# Antibody Fv variants against a RuvB C-terminal domain-containing protein

The target is the Holliday junction DNA helicase RuvB C-terminal domain-containing protein from Hyphomicrobiales.

Target sequence: MDLIRLDRRYLLLIAETFLGGPVGIETIAAALSEPRDAIEDIVEPYLLQQGFIQRTARGRILTEKAWSHLGLAAPASTSIQKRTQLY

Starting Fv (heavy chain H: and light chain L:, each numbered sequentially): VH: QVQLVQSGAEVKKPGSSVKVSCKASGYDFNSNDISWVRQAPGQGLEYLGIIILLNDAHNYNEKFKGRVTITADKSTSTAYMELSSLRSEDTAVYYCARVPSFLSTDPDDDMVWGQGTMVTVSS VL: DVVMTQSPLSLPVTLGQPASISCRSSQSLSDDSYVADLYWFQQRPGQSPRRLIYKISNRSSGVPDRFSGSGSGTDFTLKISRVEAEDVGVYYCMQEYDNKFTFGQGTKLEIK

In silico complex, binder last:
Amino acid sequence: MDLIRLDRRYLLLIAETFLGGPVGIETIAAALSEPRDAIEDIVEPYLLQQGFIQRTARGRILTEKAWSHLGLAAPASTSIQKRTQLY
Amino acid sequence: QVQLVQSGAEVKKPGSSVKVSCKASGYDFNSNDISWVRQAPGQGLEYLGIIILLNDAHNYNEKFKGRVTITADKSTSTAYMELSSLRSEDTAVYYCARVPSFLSTDPDDDMVWGQGTMVTVSS
Amino acid sequence: DVVMTQSPLSLPVTLGQPASISCRSSQSLSDDSYVADLYWFQQRPGQSPRRLIYKISNRSSGVPDRFSGSGSGTDFTLKISRVEAEDVGVYYCMQEYDNKFTFGQGTKLEIK
């Protein structure tokens, strides 16, 4: 397991499979084949600090900064745009 | 006038499966979530799982993982909950509920519940 | 696993008097690493549940202003300033965390 590349796998999973979220931690951990604790306690703190993700009651969502970092365009869905416009 | 209409009552034998439908109307089905909750007679509410219709993400209560499957048909605006390997303690009223966006501060963007579906499991 | 504990479980109240229902979470909602929302529901006899309060203190549309929610951390309260006959039923707190719902045991409110 490459822990340095796990940050990128995490972001790409949410971007490509879950359209930027929201998606729960158990789903993320299962899709990455990693323990929930490793994702929550090791991977996510850095991503939160850098402003790439938000934790919500509905799960994790990508911020606009994460889409730009990945070199991807956020989906044009009205619901996704409304969700990302909180801040 | 958000409305969720569930399928009718069911009587099942132990070991069988049940699939309850939940037909939604009056809102954008694809932009909202459906949660399933049950209530055994005389007991409190118990969460089963949720489907996030925007991206098809699912989450299930671990107590029911392996036995519960939540799906949706976006073309008919209908959600489904299937519970397999039924036991007598699965006798309950099963509810679907529309879950409003977590971003919403609109008091009119309410959590609306279906009328409930009684599932009785007996020999 | 998060546990939501309600008190009291049975609440007989004289018509016109105030009522107060407590809900305690095993996990603090003030913890920055734990992002969750807190709700209150009413279930009248023979009916589906109805949302009263979302995000601790916001009333849903059509909910009378005699209902109010408050709290922080681990301790949350639903208050009814003057109980009416239509308020009979069971009241549940619920925590939403990571798209999972966790309900309290319920508080049965009755007019004595």

Every structure and outcome here is a computed prediction, and none has been measured.

## Tyrosine in place of H:Asn55

This mutation is predicted to make the Fv bind worse than the starting design, our current lead. In CDR-H2, the asparagine hydrogen-bonds to the backbone of target Phe18 and Pro22 and rests against Phe18 and Leu19. The candidate has no reliable pose, but a long aromatic side chain probably cannot reproduce the bonds of a compact amide.

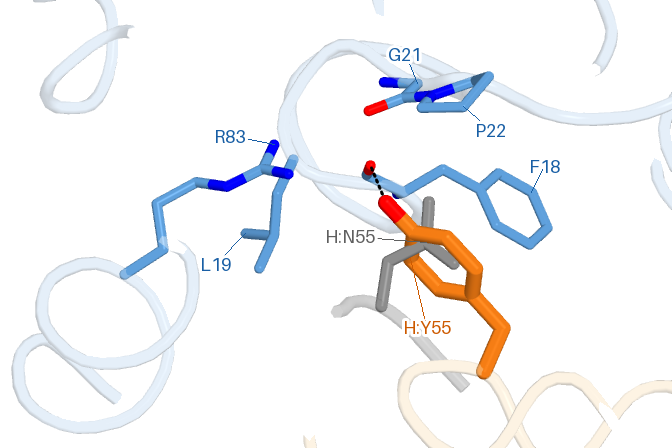
Tyrosine in place of H:Asn55, with the old side chain gray, the new one orange, and target residues including Phe18, Leu19 and Pro22 blue. Only one of the repeated predictions is pictured each time, with dashes for its possible hydrogen bonds; some don't hold up in repeat predictions, and the text doesn't count them.

## Phenylalanine in place of H:Asp33, glycine in place of L:Tyr97

In predicted binding, this pair falls far short of the current lead. H:Asp33 in CDR-H1 forms a salt bridge with target Arg58, and L:Tyr97 in CDR-L3 hydrogen-bonds to target Glu40. Neither replacement can do the same job, though with an uncertain pose and simultaneous changes, the blame cannot be divided.

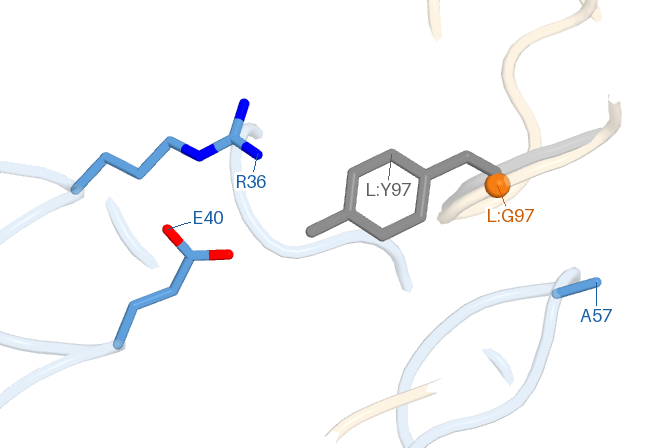
Glycine in place of L:Tyr97, overlaid on the earlier pose near target Arg36, Glu40 and Ala57.

## Isoleucine in place of H:Phe102

Modeling suggests that isoleucine here costs a great deal of affinity. The CDR-H3 phenylalanine lies against target Thr56, Arg58, Ile61 and Arg83. The candidate cannot be placed with confidence, but with the rest of the loop unchanged, a smaller side chain may leave too much of that surface uncovered.

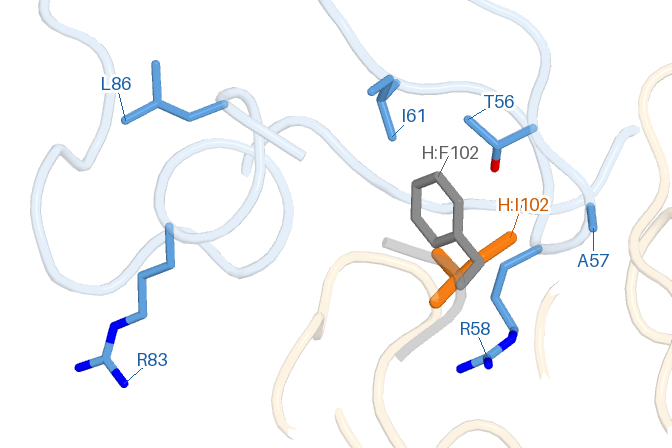
Isoleucine in place of H:Phe102, near target Thr56, Arg58, Ile61 and Arg83.

## Alanine in place of H:Ile52

The model suggests that alanine here greatly loosens binding relative to the current lead. This CDR-H2 isoleucine makes a nonpolar contact with the ring of target Pro22. A methyl group is probably too short to reach it, although there is no dependable pose to check.

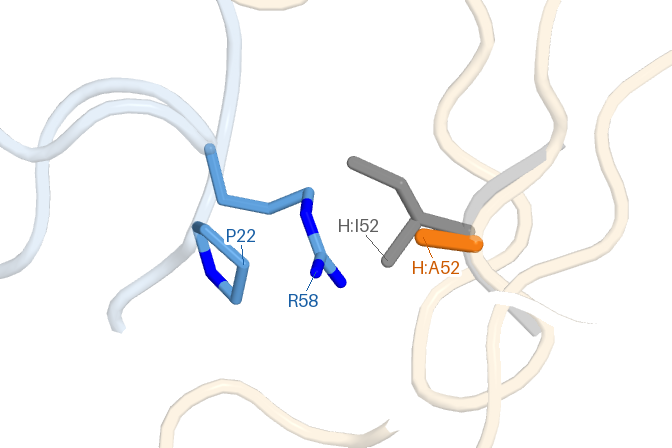
Alanine in place of H:Ile52, overlaid on the earlier pose near target Pro22 and Arg58.

## Aspartate in place of H:Leu54

All told, this candidate is expected to bind far more weakly. The CDR-H2 leucine only grazes target Leu19, Gly21, Ser77 and Arg83, and the new pose is unresolved, so the contacts do not explain so large a loss. One possibility is the cost of stripping water from a charge at the interface edge.

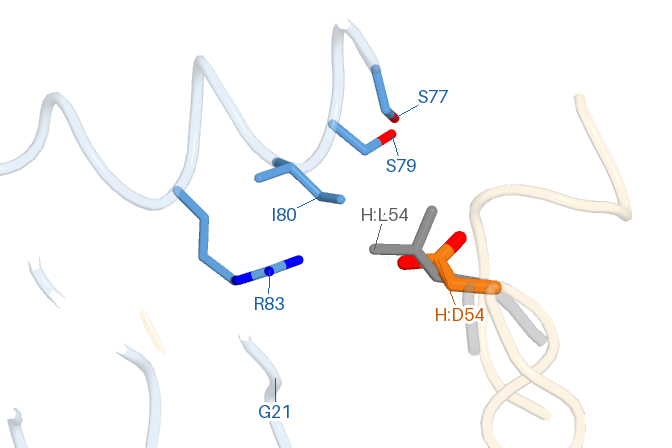
Aspartate in place of H:Leu54, overlaid on the earlier pose near target Gly21, Ser77 and Arg83.

## Aspartate in place of H:Val99, tryptophan in place of L:Tyr97

Together these mutations make the Fv a worse predicted binder. H:Val99 in CDR-H3 just brushes target Arg58, while L:Tyr97 hydrogen-bonds to target Glu40. No trustworthy pose emerges, so a new salt bridge to Arg58 cannot be assumed. Either a poorly accommodated charge or the loss of the tyrosine hydroxyl could be responsible.

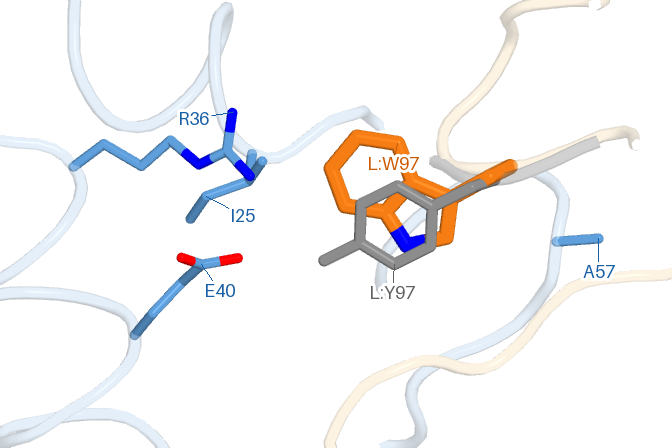
Tryptophan in place of L:Tyr97, near target Ile25, Arg36 and Glu40.

## Arginine in place of H:Ser31, glutamate in place of H:Asp33

This CDR-H1 candidate's computed binding trails the current lead by a wide margin. H:Ser31 has no lasting target contact, whereas H:Asp33 pairs with target Arg58. Glutamate keeps the charge but may overshoot, and the added arginine may be unwelcome near a basic surface. Neither is tested alone, and the pose is uncertain.

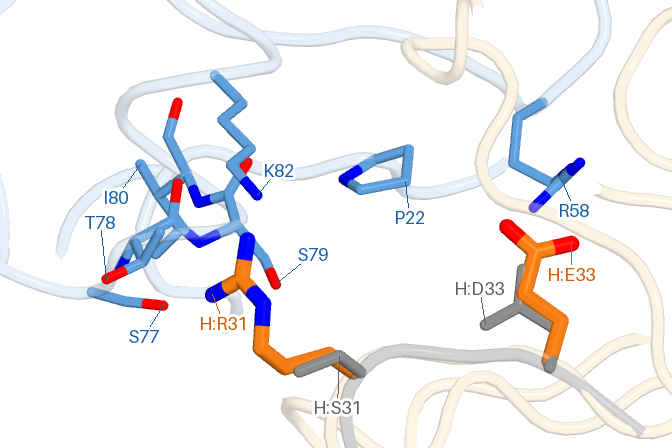
Arginine in place of H:Ser31 and glutamate in place of H:Asp33, overlaid on the earlier pose near target Arg58, Thr78 and Lys82.

## Glycine in place of L:Ala36, isoleucine in place of L:Asp37

With these CDR-L1 mutations, modeled affinity drops sharply. L:Asp37 sits against target Ala57, which L:Ala36 touches lightly. Glycine might loosen the loop, or branched isoleucine might crowd the contact, but without a settled pose both remain guesses.

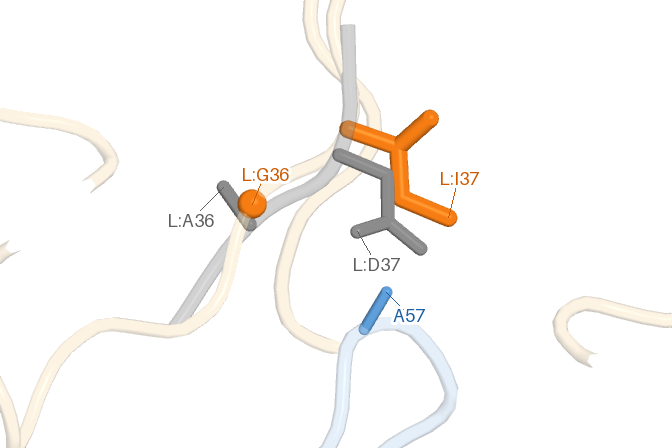
Glycine in place of L:Ala36 and isoleucine in place of L:Asp37, beside target Ala57.

## Tryptophan in place of H:Phe102

The prediction for tryptophan here is much looser binding than the current lead's. Phenylalanine fits among target Thr56, Arg58, Ile61 and Arg83, while the tryptophan candidate finds no convincing placement. Aromatic character is apparently not enough, and the larger ring system may not fit.

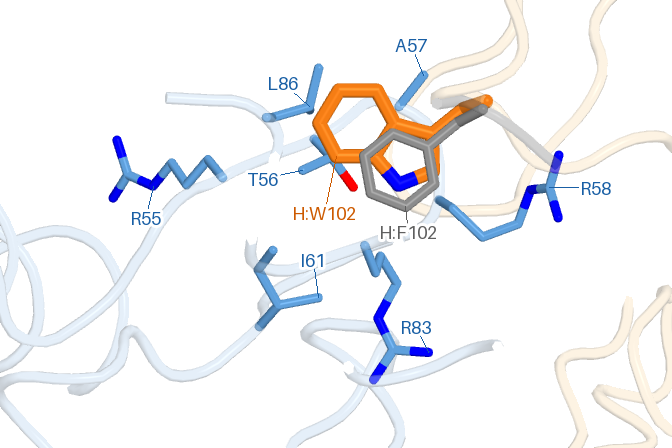
Tryptophan in place of H:Phe102, overlaid on the earlier pose near target Thr56, Arg58, Ile61 and Arg83.

## Tryptophan in place of H:Asn55

Overall, this candidate is predicted to bind more weakly. It gives up the amide that bonds to the backbone of target Phe18 and Pro22, and its own contacts cannot be read reliably. Since tyrosine also loses ground here, a small polar group seems to suit this position better than extra aromatic surface.

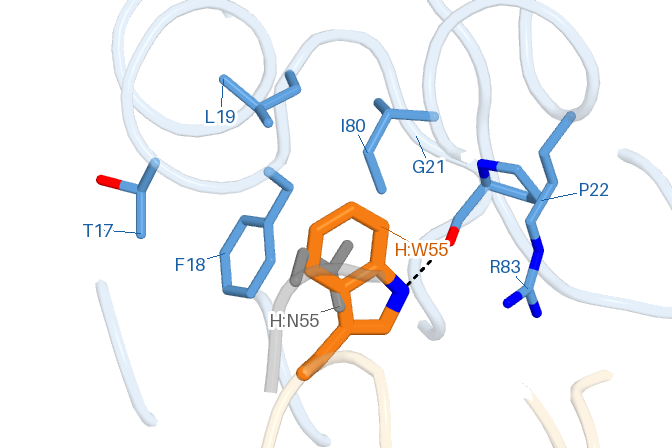
Tryptophan in place of H:Asn55, near target Thr17, Phe18, Leu19 and Pro22.

## Tyrosine in place of L:Ser33

This mutation makes predicted binding much worse, leaving the starting design as the current lead. The CDR-L1 serine hydrogen-bonds to target Arg55 through its own backbone. Tyrosine could in principle keep that bond, so the contact alone does not explain the loss. Its bulk may displace the loop, though the pose is too uncertain to tell.

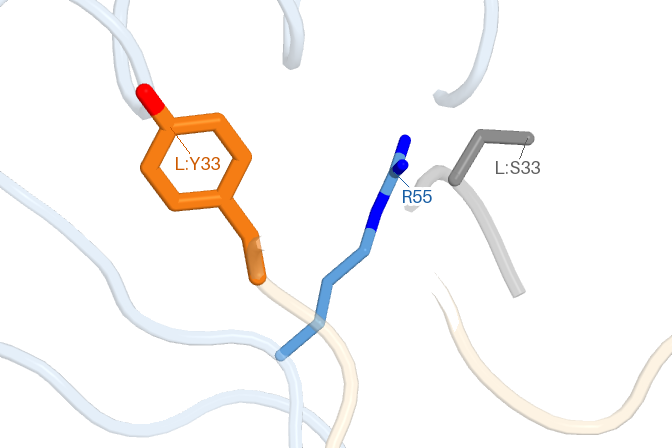
Tyrosine in place of L:Ser33, overlaid on the earlier pose near target Arg55.

## Isoleucine in place of H:Phe102, tyrosine in place of H:Leu103

This CDR-H3 pair far outperforms the current lead in predicted binding, and both mutations carry forward. H:Leu103 leans only on target Arg83, whereas the tyrosine hydrogen-bonds to the backbone of target Gly20 and Gly21 and lies against Gly21, Pro22 and Thr78. Glycines leave their backbone accessible, which plausibly suits a flat ring tipped with a hydroxyl.

H:Ile102 keeps the phenylalanine's contacts with target Arg58 and Ile61, drops Thr56 and Arg83, and picks up Pro22. Elsewhere, L:Glu96 settles against target Arg58 and L:Tyr97 gains a hydrogen bond to target Arg36, while the backbone of H:His58 loses its bond to target Thr27.

The same isoleucine is very damaging alone, so adding the tyrosine is what reverses the result. The tyrosine is not tested with H:Phe102, however, so we cannot say whether the isoleucine makes room for it or is merely tolerated.

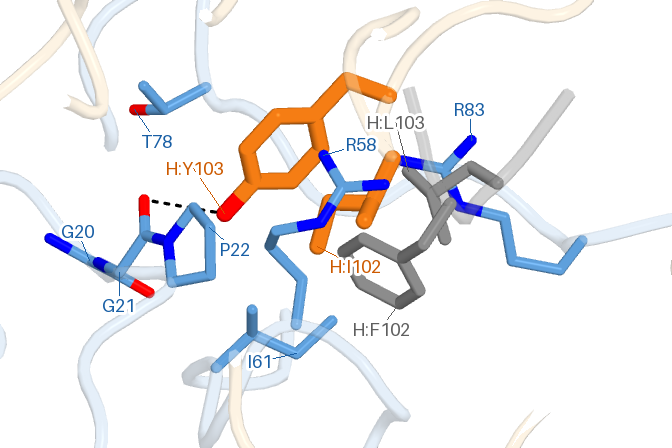
Isoleucine in place of H:Phe102 and tyrosine in place of H:Leu103, with the old binder overlaid on the new pose near target Gly20, Gly21, Pro22, Arg58 and Ile61.

## Glutamate in place of L:Asn58

Modeling suggests that the Fv gains affinity with this mutation, and the candidate becomes the current lead. Neither residue at this CDR-L2 position touches the target consistently, so direct contacts offer no explanation. Longer-range attraction to the arginine-rich site is possible, but that is only an inference.

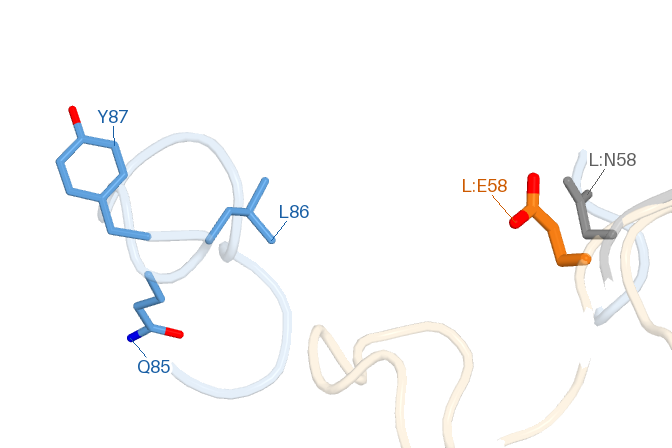
Glutamate in place of L:Asn58, shown with target Gln85, Leu86 and Tyr87.

## Glutamate in place of H:Ala57

The modeled complex indicates that this mutation loosens binding greatly, so it is dropped. In the current lead, the CDR-H2 alanine nestles against target Phe18 and Val23. Glutamate instead hydrogen-bonds to target Thr27 and the backbone of Gly24, and the Fv shifts on the target.

H:Ile52 comes off target Pro22, and H:Asn55 loses its bond to the Phe18 backbone. In the light chain, L:Tyr34 now meets target Arg55 and Thr56, and L:Val35 trades its packing against Arg55 for a bond between the two backbones. The new contacts apparently do not repay the disruption of CDR-H2, probably because a long, charged side chain fits this nonpolar patch poorly.

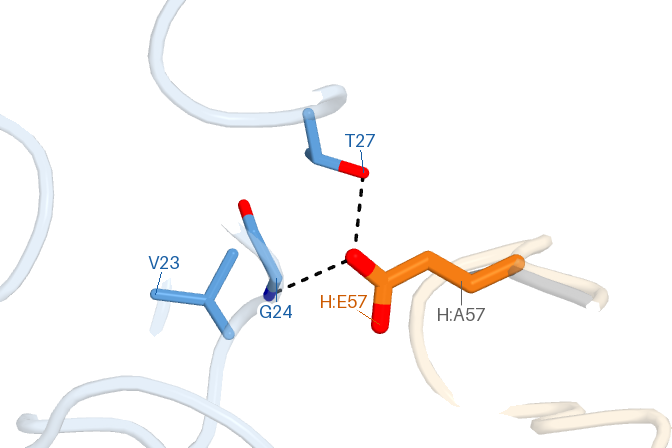
Glutamate in place of H:Ala57, with the old binder overlaid on the new pose near target Val23, Gly24 and Thr27.

## Threonine in place of H:Ile50, leucine in place of H:Ile52

All told, this CDR-H2 candidate is expected to bind far more weakly, and neither mutation is kept. H:Ile50 makes glancing contact with target Arg58, which threonine does not maintain. H:Ile52 rests on both target Pro22 and Arg58, while leucine keeps only Pro22.

H:Tyr103 also loses its bond to the target Gly21 backbone and its packing against Gly21 and Pro22. This suggests that modest shape changes in CDR-H2 can unseat CDR-H3, though either mutation could be responsible.

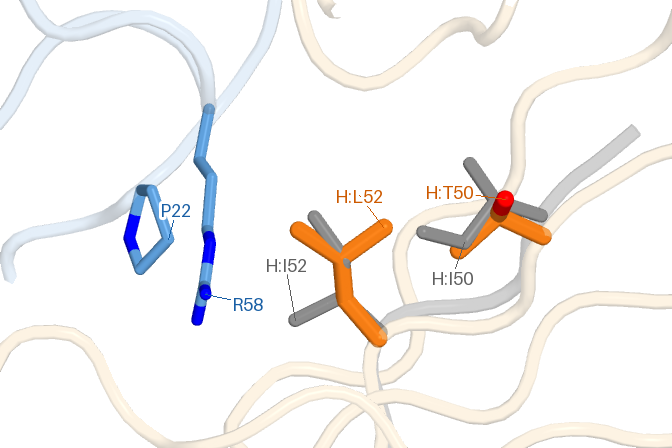
Threonine in place of H:Ile50 and leucine in place of H:Ile52, near target Pro22 and Arg58.

## Glycine in place of L:Asn99

Glycine here is predicted to make the Fv bind better, and it joins the current lead. This CDR-L3 position keeps its backbone hydrogen bond to the backbone of target Ala57 and gives up packing against Arg58. Elsewhere, H:Tyr103 loses a contact with target Ile61, and L:Lys100 no longer sits close to the like charge of target Arg36. The gain may come from that reduced repulsion, or from glycine letting the loop bend with less strain.

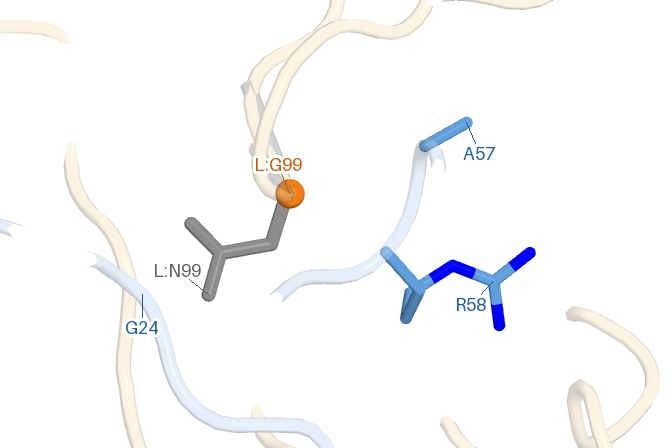
Glycine in place of L:Asn99, near target Gly24, Ala57 and Arg58.

## The resulting Fv and what the target wants

The best design overall carries H:Ile102, H:Tyr103, L:Glu58 and L:Gly99. It is predicted to bind far better than the start, and its interface is modeled with confidence.

Final Fv: VH: QVQLVQSGAEVKKPGSSVKVSCKASGYDFNSNDISWVRQAPGQGLEYLGIIILLNDAHNYNEKFKGRVTITADKSTSTAYMELSSLRSEDTAVYYCARVPSIYSTDPDDDMVWGQGTMVTVSS VL: DVVMTQSPLSLPVTLGQPASISCRSSQSLSDDSYVADLYWFQQRPGQSPRRLIYKISERSSGVPDRFSGSGSGTDFTLKISRVEAEDVGVYYCMQEYDGKFTFGQGTKLEIK

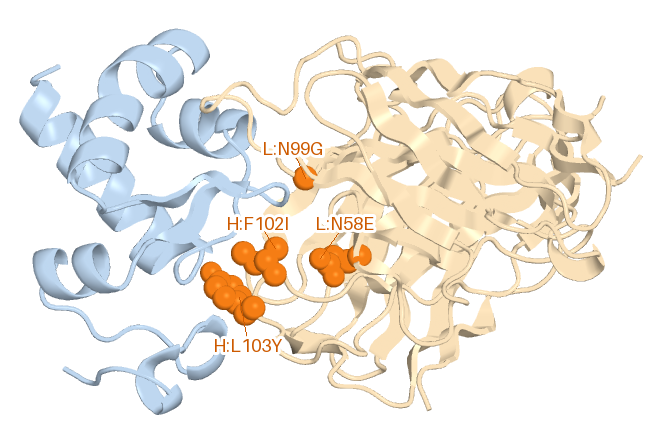
The whole final complex, with the target pale blue, the binder pale orange, and the side chains that differ from the start as orange spheres.

The predictions favor surrounding target Arg58 with salt bridges from H:Asp33 and L:Glu96, a hydrogen bond from the H:Pro100 backbone, and nonpolar packing from H:Ile52 and H:Ile102. Along target Phe18 to Pro22, they favor side chains that can bond to exposed backbone, namely tyrosine at H:103 and compact asparagine at H:55, with a small alanine at H:57. Isoleucine at H:102 is supported only alongside that tyrosine.

In the light chain, the models prefer glycine at L:99, whose backbone bonds to target Ala57, and glutamate at L:58, for less clear reasons. L:Asp98 pairs with target Arg60 and L:Lys100 with target Glu26, although no candidate tests those salt bridges.

The predictions argue against large aromatics at H:55 and L:33, tryptophan at H:102, acids at H:54 and H:57, and shrinking H:Ile52. Although the site is rich in arginine, added negative charge seems to help only in particular places, and new hydrogen bonds may not be worth the packing they displace.